# Mutations in a minibinder designed against Escherichia coli restriction endonuclease subunit S

Target, restriction endonuclease subunit S: MGFDFQLLENAGIQLIDGDRGKNYPKHNDFMENGYCLFLSAKNVTKSGFQFQETLFINETKDRELRAGKLKYGDIVLTTRGTVGNVAYYDNNNPYKHIRINSGMIIIRADNKLWNPKFLYFILKSELLKEQIINLISGSAVPQLPARY

Starting binder, 87 residues: DEKKELRKAMLDQLKKMAEAFKKAQKEIKKSKLSPKEKKKKFKQAKTKIKALKAMIKKLEKGGDDIDVEKVIRILLRFYIFYNRIIL

A model of the two together, with the target as the first chain:
């Protein structure tokens, strides 16, 4: 039995997409250093966050984006291209302003009842990852291939 | 080593939710609900606390037979129930 958006939201778990509209950063918006780190697949690896190669947007562009900015306790999940990598955001991260790109989502849990680290370790495991990815893709759970 | 981290995180999660239900019992006593409704909700919270404690005890014994997916689904249901009981 799979998950749905309503079950997760009712259980205090939000799935947050980024702003993919007309304000989405273009080539000329990216800088080698700047106000806000704009994540790419290179930054969300099987081992979590990696910042060997980074691109930034300025504060103006950051303010134009309506969604997709990280808060401490958030989990980033890659959903396109490289699929299924997860990274946990906390105050040990060197970057204070971080936004997801269009190939990722934010998983944000109510901190009163959920330990975000628990959810992070669950998502790193293979137990629930496929179910969450299938939910986000809008596809029916691929139960026929998994059962055969 | 990843299995040890997951097990520790699961224990911490179960303990956190059990404490939340204990705190909820205190709030039920202070509420404006009727005595009948208070008794019902207090007992329902007690049942959830008992279930959480049983899972904690089993994990602390080092059991490998705990179904993690089942635990997660129970926690999701308990969260939803917590919201209905408290407010």
């Amino acid at each position: 039995m799979g998950f749905d958006f309503q079950l997760l939201e009712n259980a205090g778990i939000q799935l947050i997409d980024g702003d993919r509209g007309k304000n989405y950063p273009k080539h000329n918006d990216f800088m080698e250093n700047g106000y806000c780190l704009f994540l790419s697949a290179k930054n969300v690896t099987k081992s979590g966050f990696q910042f060997q190669e980074t691109l930034f947007i300025n504060e103006t562009k950051d303010r134009e984006l309506r969604a997709g900015k990280l808060k401490y306790g958030d989990i980033v999940l890659t959903t396109r291209g490289t699929v299924g990598n997860v990274a946990y955001y906390d105050n040990n991260n060197p970057y204070k302003h971080i936004r997801i790109n269009s190939g990722m989502i934010i998983i944000r849990a109510d901190n009163k009842l959920w330990n975000p680290k628990f959810l992070y370790f669950i998502l790193k495991s293979e137990l629930l990852k496929e179910q969450i990815i299938n939910l986000i893709s809008g596809s029916a759970v691929p139960q026929l291939p998994a059962r055969y | 080593d990843e299995k040890k981290e997951l097990r520790k995180a699961m224990l911490d999660q179960l303990k956190k939710m059990a404490e939340a239900f204990k705190k909820a019992q205190k709030e039920i006593k202070k509420s404006k609900l009727s005595p009948k409704e208070k008794k019902k909700k207090f007992k329902q919270a007690k049942t959830k606390i008992k279930a959480l404690k049983a899972m904690i005890k089993k994990l602390e014994k080092g059991g490998d037979d705990i179904d993690v997916e089942k635990v997660i689904r129970i926690l999701l249901r308990f969260y939803i129930f917590y919201n209905r009981i408290i407010l």

The modelled site was largely hydrophobic. Binder helix 1 lay along the target's Asn111–Asn115 loop and the helical Phe118 and Phe121. Binder helix 3 reached the target's Phe3, Ala11, Trp114, Ile122 and Leu127. All structures and effects on binding came from computation, not experiment. Each mutant was made from, and compared with, the best design so far.

(1) Phe21 to Leu with Ile72 to Ser was predicted to bind on par with the starting design, which was retained. Position 21, in helix 1, made no stable contact either way. In helix 3, Ile72 had rested against target Phe118, Ile122 and Leu128, whereas serine kept only Ile122. A new salt bridge from binder Glu5 to target Lys117 may have compensated.

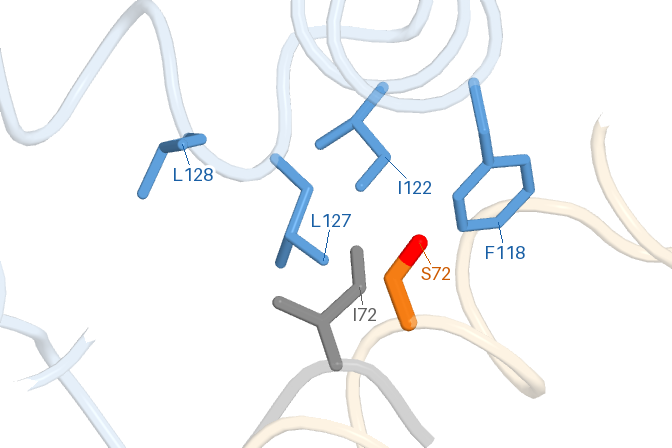
Ile72 to Ser near target Phe118, Ile122 and Leu128, with the old side chain gray, the new one orange and target residues blue. The close-ups each come from a single predicted structure, whose polar contacts are dashed; the text follows the consensus of the predictions, so the two can differ.

(2) Swapping Gln13 to Val left a much weaker predicted binder. This helix 1 glutamine had hydrogen-bonded to the target backbone at Leu113 and Asn115 and lain against Trp114 and Phe118. The mutant could not be placed reliably, perhaps because valine's branched, nonpolar side chain cannot form such bonds.

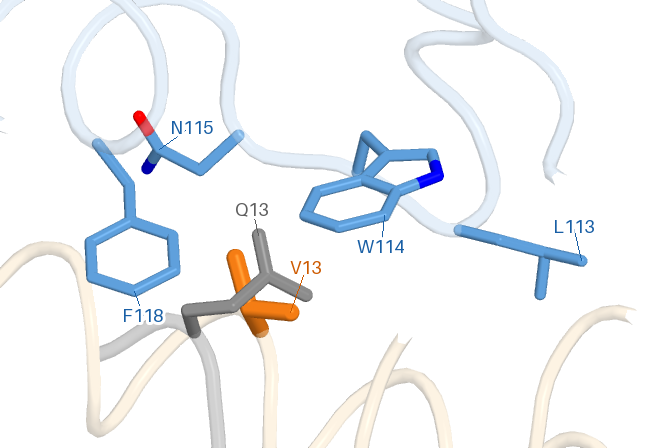
Gln13 to Val with target Leu113, Trp114, Asn115 and Phe118.

(3) With Asp12 to Tyr and Glu69 to Asp, the binder was expected to bind far worse. Tyrosine lay against target Asn115, which Asp12 had only grazed. The shorter Asp69 lost a hydrogen bond to target Gln131. These modest changes did not explain so large a drop.

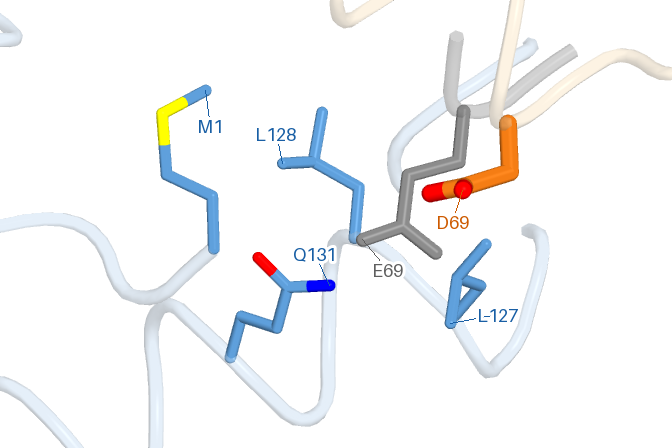
Glu69 to Asp with target Leu127, Leu128 and Gln131.

(4) Leu6 to Ala with Gln13 to Lys was a large downgrade to predicted binding, and no reliable pose emerged. Alanine shortened a helix 1 side chain that had met target Phe121 and Ile122. Lysine put a charge where glutamine had bonded to the target loop. Either could have been responsible.

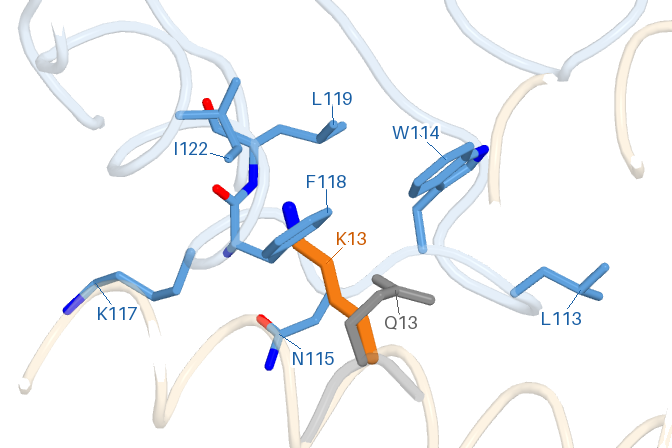
Gln13 to Lys, overlaid on the earlier pose, with target Leu113, Trp114, Asn115 and Phe118.

(5) Changing Ile72 to Leu and Tyr79 to Phe had no net effect on computed binding, and neither was kept. Leucine retained only target Ile122. Phe79, in helix 3, lost tyrosine's hydrogen bond to target Asp110 but still met Ala11, Leu113 and Trp114, suggesting that the ring mattered more than the hydroxyl.

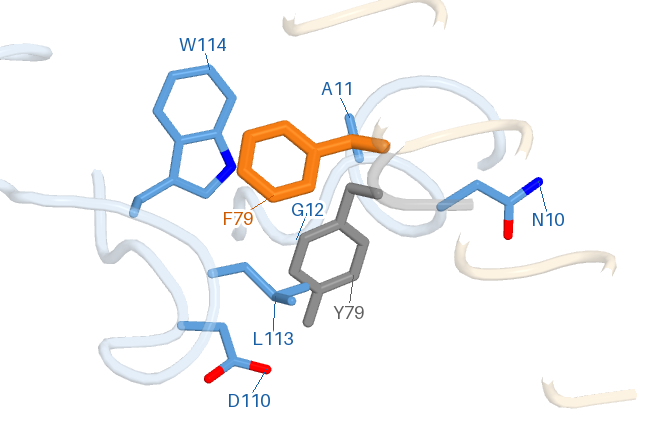
Tyr79 to Phe with target Ala11, Asp110, Leu113 and Trp114.

(6) Ala9 to Leu, Gln13 to Val, Glu69 to Ile and Tyr82 to Arg gave a far poorer predicted binder with no dependable pose. Binder Ala9 had faced target Phe118 and Phe121, Glu69 had bonded to Gln131, and Tyr82 had touched Leu113. Val13 alone had produced the same result, so the others could not be judged.

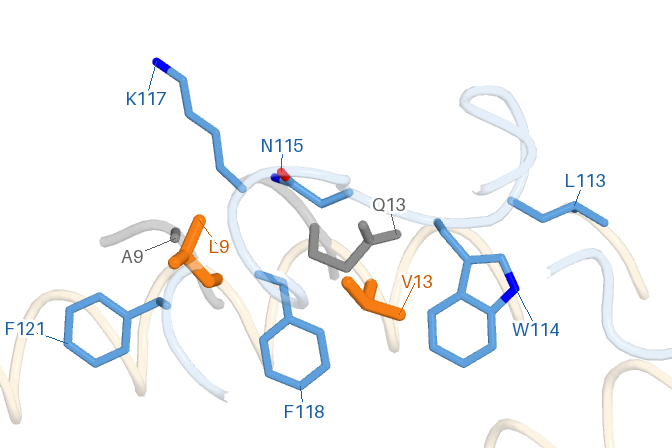
Gln13 to Val and Ala9 to Leu with target Asn115, Phe118 and Phe121.

(7) Swapping Arg77 to Lys and Asn83 to Ala, both in helix 3, left a stronger predicted binder, now the best design so far. Position 77 had no lasting contact before or after. Asn83 had only brushed target Asn10, whereas alanine sat against Leu7, Asn10 and Ala11 in a shifted pose. The small, nonpolar side chain may have allowed a closer approach, although it was not tested alone.

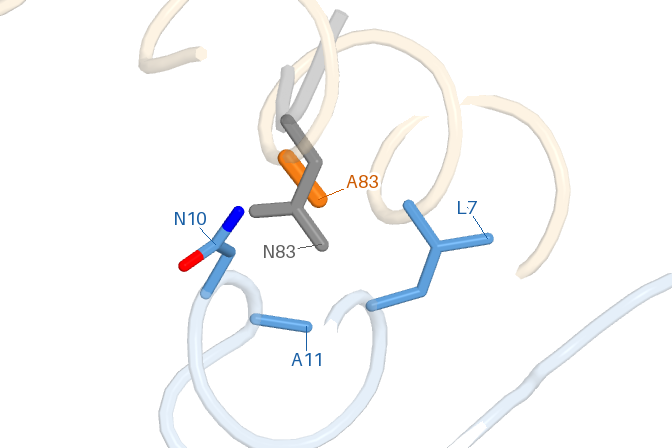
Asn83 to Ala with target Leu7, Asn10 and Ala11, the old binder overlaid on the new pose.

(8) With Ala9 to Met, Met10 to Phe, Glu69 to Lys and Leu76 to Glu, the binder was expected to bind worse. Both larger helix 1 residues reached beyond target Phe118 to Phe121, while Lys69 made no stable contact. Leu76, in helix 3, had met target Met1, Phe3 and Leu127, but glutamate kept only Leu127. A charge on this hydrophobic surface was a plausible cost.

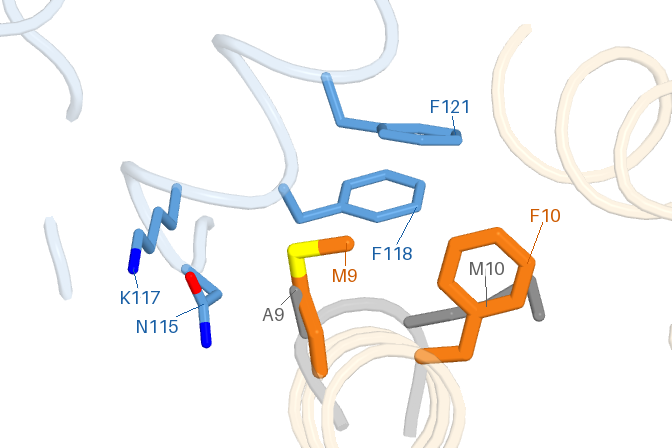
Ala9 to Met and Met10 to Phe with target Lys117, Phe118 and Phe121.

(9) Ile72 to Ser alone was an upgrade to predicted binding and was carried forward. Serine only skimmed target Phe118, Ile122 and Leu127, which isoleucine had contacted fully. Meanwhile, binder Ala9 gained target Lys117, and binder Lys16 gained contacts with Asn111 and Lys112. Less bulk may have let helix 1 settle differently. Mutant 1 had shown no benefit, but it had a different pose and a second mutation.

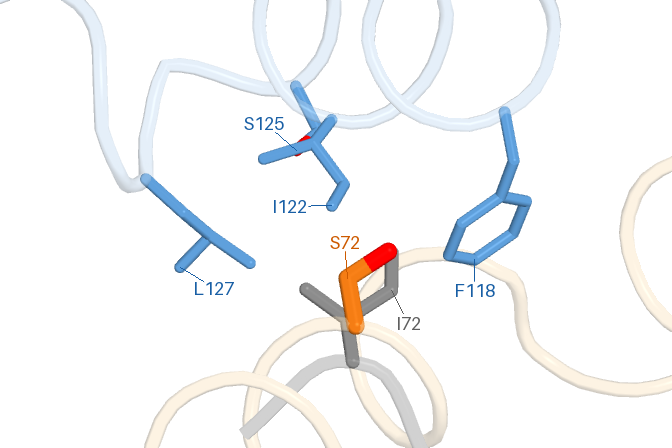
Ile72 to Ser with target Phe118, Ile122 and Leu127.

(10) Changing Glu2 to Met, Lys16 to Leu, Val68 to Arg and Leu87 to Val greatly impaired computed binding. Met2 gained contact with target Phe121, Arg68 had no stable partner, and the terminal Val87 lost target Asn10. Leu16, in helix 1, stayed on the target loop but lost lysine's hydrogen bond to the Asn111 backbone, one possible cause.

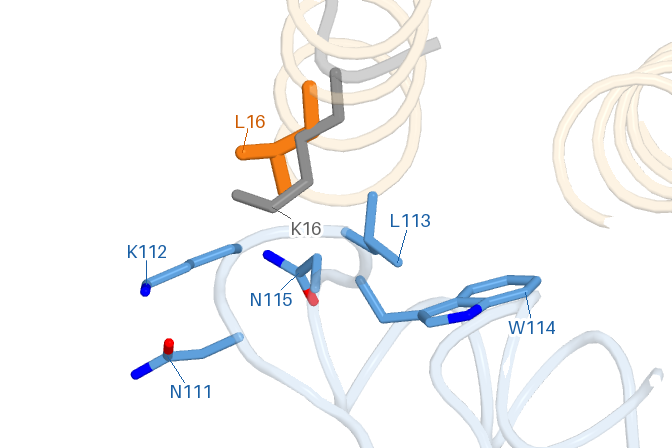
Lys16 to Leu with the target loop from Asn111 to Asn115.

(11) Glu2 to Asp was predicted to bind on par with the best design so far and was not kept. At the start of helix 1, glutamate had only grazed target Phe121 and Lys124, so there was probably little for the shorter aspartate to lose.

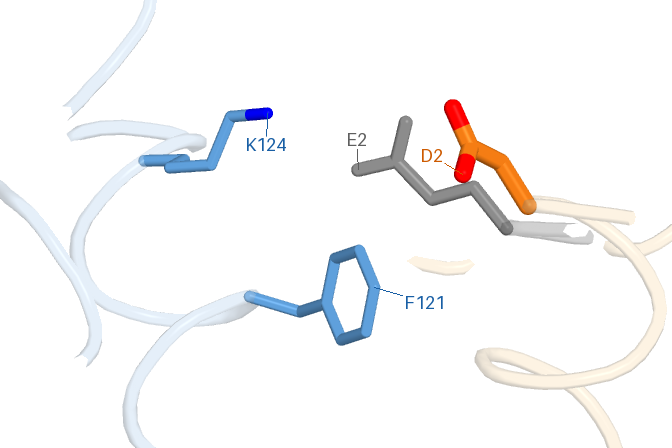
Glu2 to Asp with target Phe121 and Lys124.

(12) Swapping Ala9 to Glu and Gln13 to Gly left a weaker predicted binder. Glu9 kept target Lys117 and Phe118 and added Asn115. Glycine gave up both hydrogen bonds to the target backbone and the contacts with Trp114 and Phe118. It may also have loosened the helix.

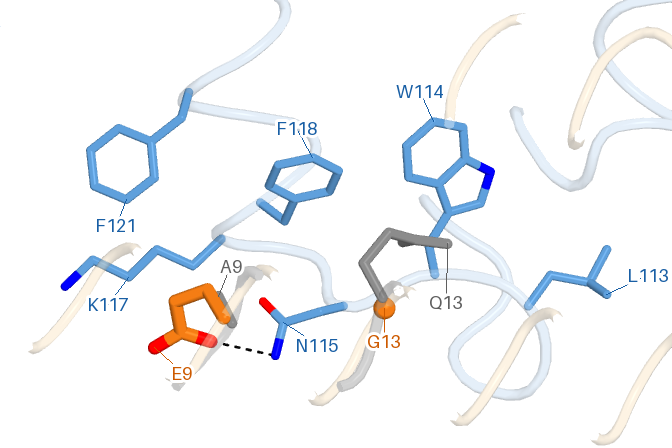
Ala9 to Glu and Gln13 to Gly with target Leu113, Asn115, Lys117 and Phe118.

(13) With Glu2 to Tyr, Asp12 to Asn, Glu69 to Pro and Arg84 to Leu, the binder was expected to bind far worse. Tyr2 met target Phe121, Asn12 preserved aspartate's hydrogen bond to Asn115, and position 84 remained marginal near Leu7. Pro69 lost target Leu127 and may have distorted helix 3, since proline lacks a backbone amide hydrogen.

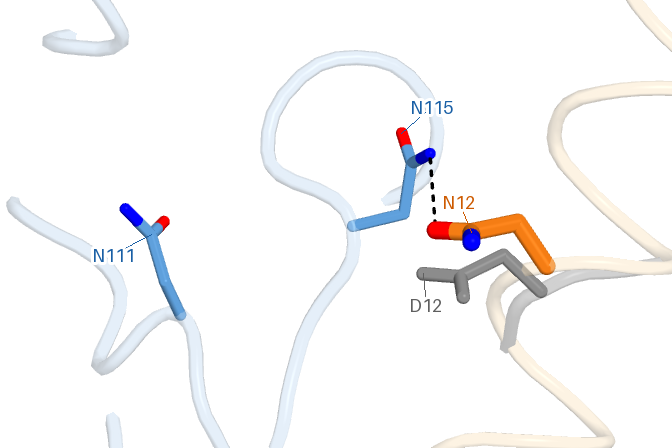
Asp12 to Asn with target Asn111 and Asn115.

(14) Ser72 to Arg was a large downgrade to predicted binding, even though arginine contacted target Ile122 and hydrogen-bonded to Ser125. Helix 1 lost the contacts with target Asn111, Lys112 and Lys117 gained in mutant 9. A long, charged side chain apparently fitted poorly on this hydrophobic patch.

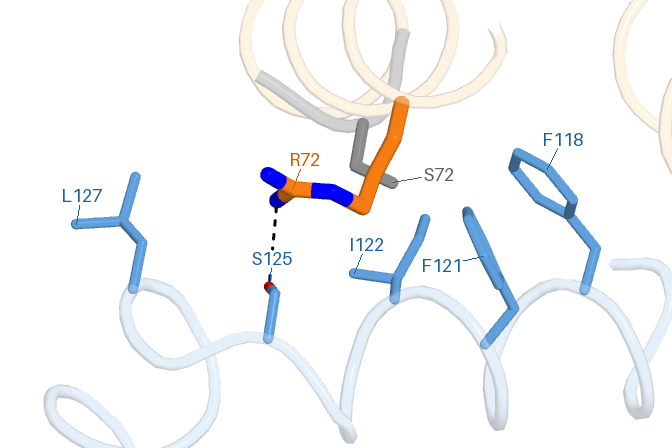
Ser72 to Arg with target Phe118, Ile122, Ser125 and Leu127.

(15) Changing Asp12 to Val and Tyr79 to Pro greatly impaired computed binding. Valine touched target Asn115 but could not keep the hydrogen bond. Tyr79 had spanned target Phe3, Leu7, Ala11, Leu113 and Trp114 and bonded to the Leu7 and Ala11 backbone. Proline retained only Ala11 and Trp114 and may have kinked the helix.

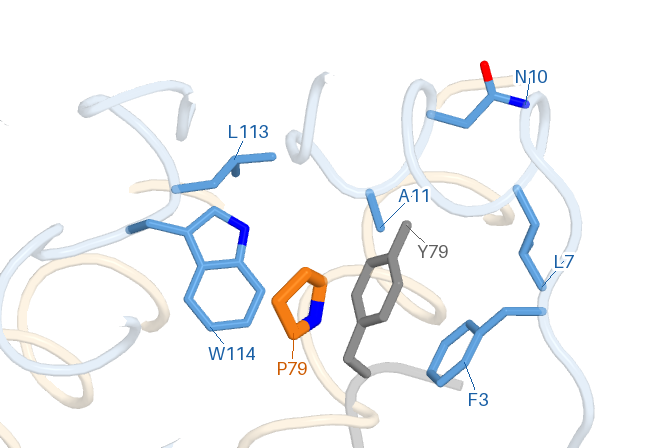
Tyr79 to Pro with target Phe3, Leu7, Ala11, Leu113 and Trp114.

(16) Ser72 to Asn with Tyr79 to Glu gave a poorer predicted binder. Asparagine made fuller contact with target Phe118 and Ile122, while glutamate kept only Trp114 of tyrosine's partners. This was consistent with a preference for a ring at position 79, although Asn72 could have contributed.

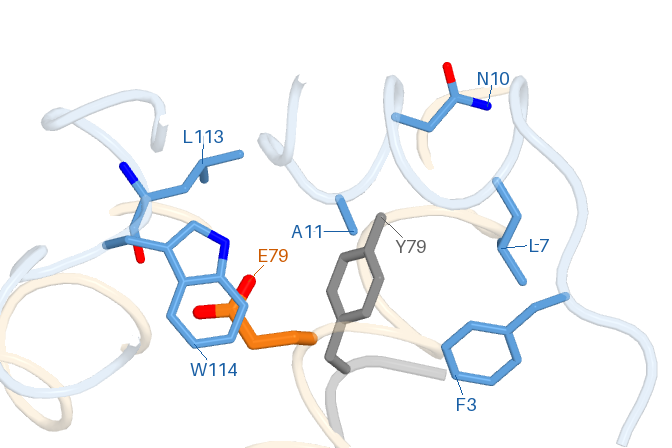
Tyr79 to Glu with target Phe3, Leu7, Ala11, Leu113 and Trp114.

(17) Swapping Glu69 to Asp left predicted binding about the same, and the mutation was not adopted. Contact with target Leu127 became marginal, apparently at little cost. This pointed toward Tyr12 as the problem in mutant 3, although Glu69 had then held a hydrogen bond that was now absent.

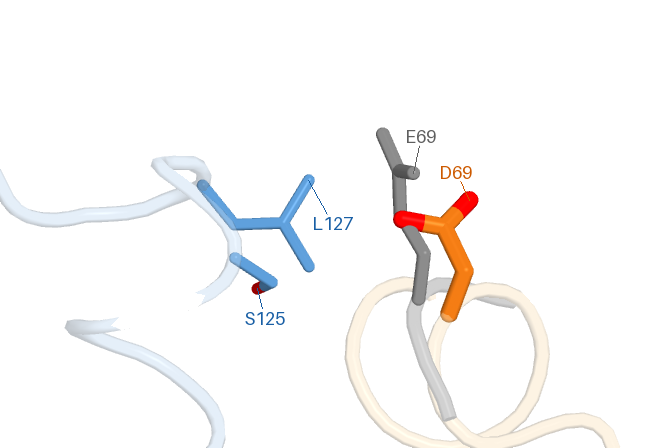
Glu69 to Asp with target Ser125 and Leu127.

(18) With Gln13 to Ser and Arg73 to Lys, the binder was expected to bind better and became the best design so far. Serine gave up target Leu113 and Trp114 but kept the Phe118 contact and the hydrogen bond to the Asn115 backbone. Binder Ala9 and Asp12 gained contact with Asn115, and binder Lys16 bonded to the Trp114 backbone. Lys73, like arginine, lay against target Leu127. A compact hydrogen-bond donor at position 13 may have drawn helix 1 closer, but neither mutation was isolated.

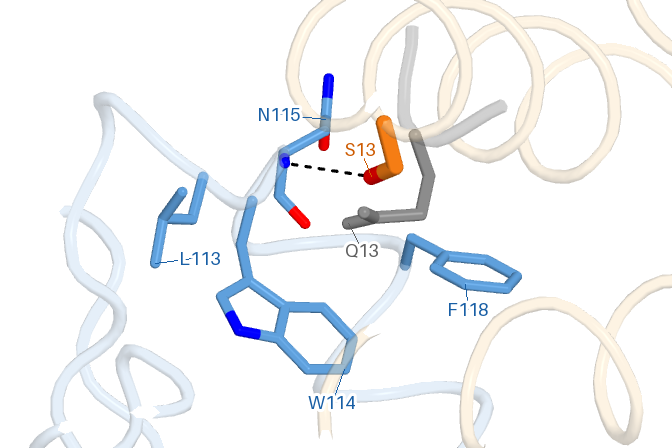
Gln13 to Ser with target Leu113, Trp114, Asn115 and Phe118.

(19) Ile66 to Val, Ile80 to Phe, Arg84 to Met and Leu87 to Gln together were an upgrade to predicted binding and were kept. Loop position 66 stayed clear of the target, Met84 preserved contact with target Leu7, and Gln87 reached Met1. In helix 3, Ile80 had met only target Phe3, whereas phenylalanine also reached Leu7, Leu8, Ala11 and Leu128. Filling this hydrophobic patch was a likely contribution, though it was not tested separately.

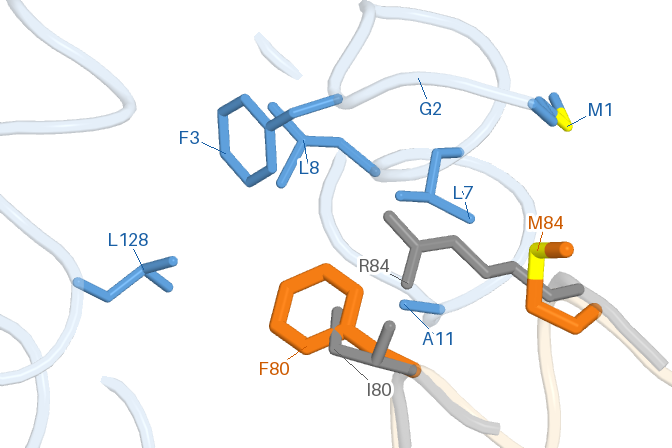
Ile80 to Phe and Arg84 to Met with target Phe3, Leu7, Leu8, Ala11 and Leu128.

Mutant 19 was the best design overall, combining the mutations from mutants 7, 9, 18 and 19. It had a confidently modelled interface and was predicted to bind far better than the starting design.

Final binder: DEKKELRKAMLDSLKKMAEAFKKAQKEIKKSKLSPKEKKKKFKQAKTKIKALKAMIKKLEKGGDDVDVEKVSKILLKFYFFYAMIIQ

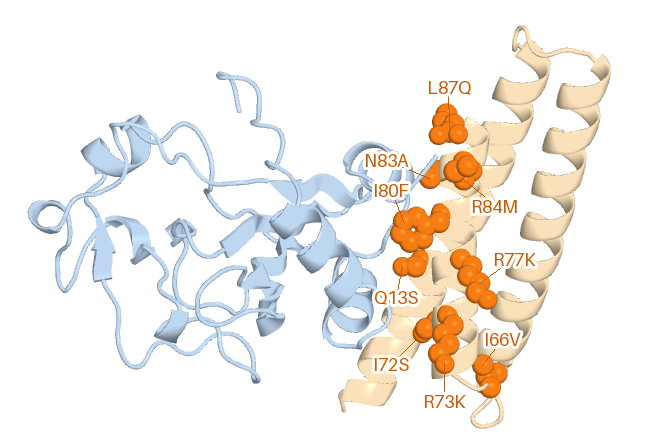
The final complex, with the target pale blue, the binder pale orange and side chains that differ from the start as orange spheres.

On helix 1, the predictions favored hydrogen-bonding side chains facing the target's Asn111–Asn115 loop: binder Asp12, Ser13 or Gln13, and Lys16. Beside them, nonpolar binder Leu6, Ala9 and Met10 covered target Phe118. On helix 3, they favored a hydrophobic Leu76, an aromatic residue at 79 against target Leu113 and Trp114, and Phe80 against target Phe3, Leu7 and Leu8. Small residues suited binder positions 72 (serine) and 83 (alanine), while positions 2 and 69 tolerated a shorter acid.

The clearest substitutions to avoid were binder Val13 and Arg72, each sharply unfavorable on its own. Combined mutants also argued, less directly, against Lys13, Gly13 or Leu16, against acids at 76 or 79, and against proline in helix 3.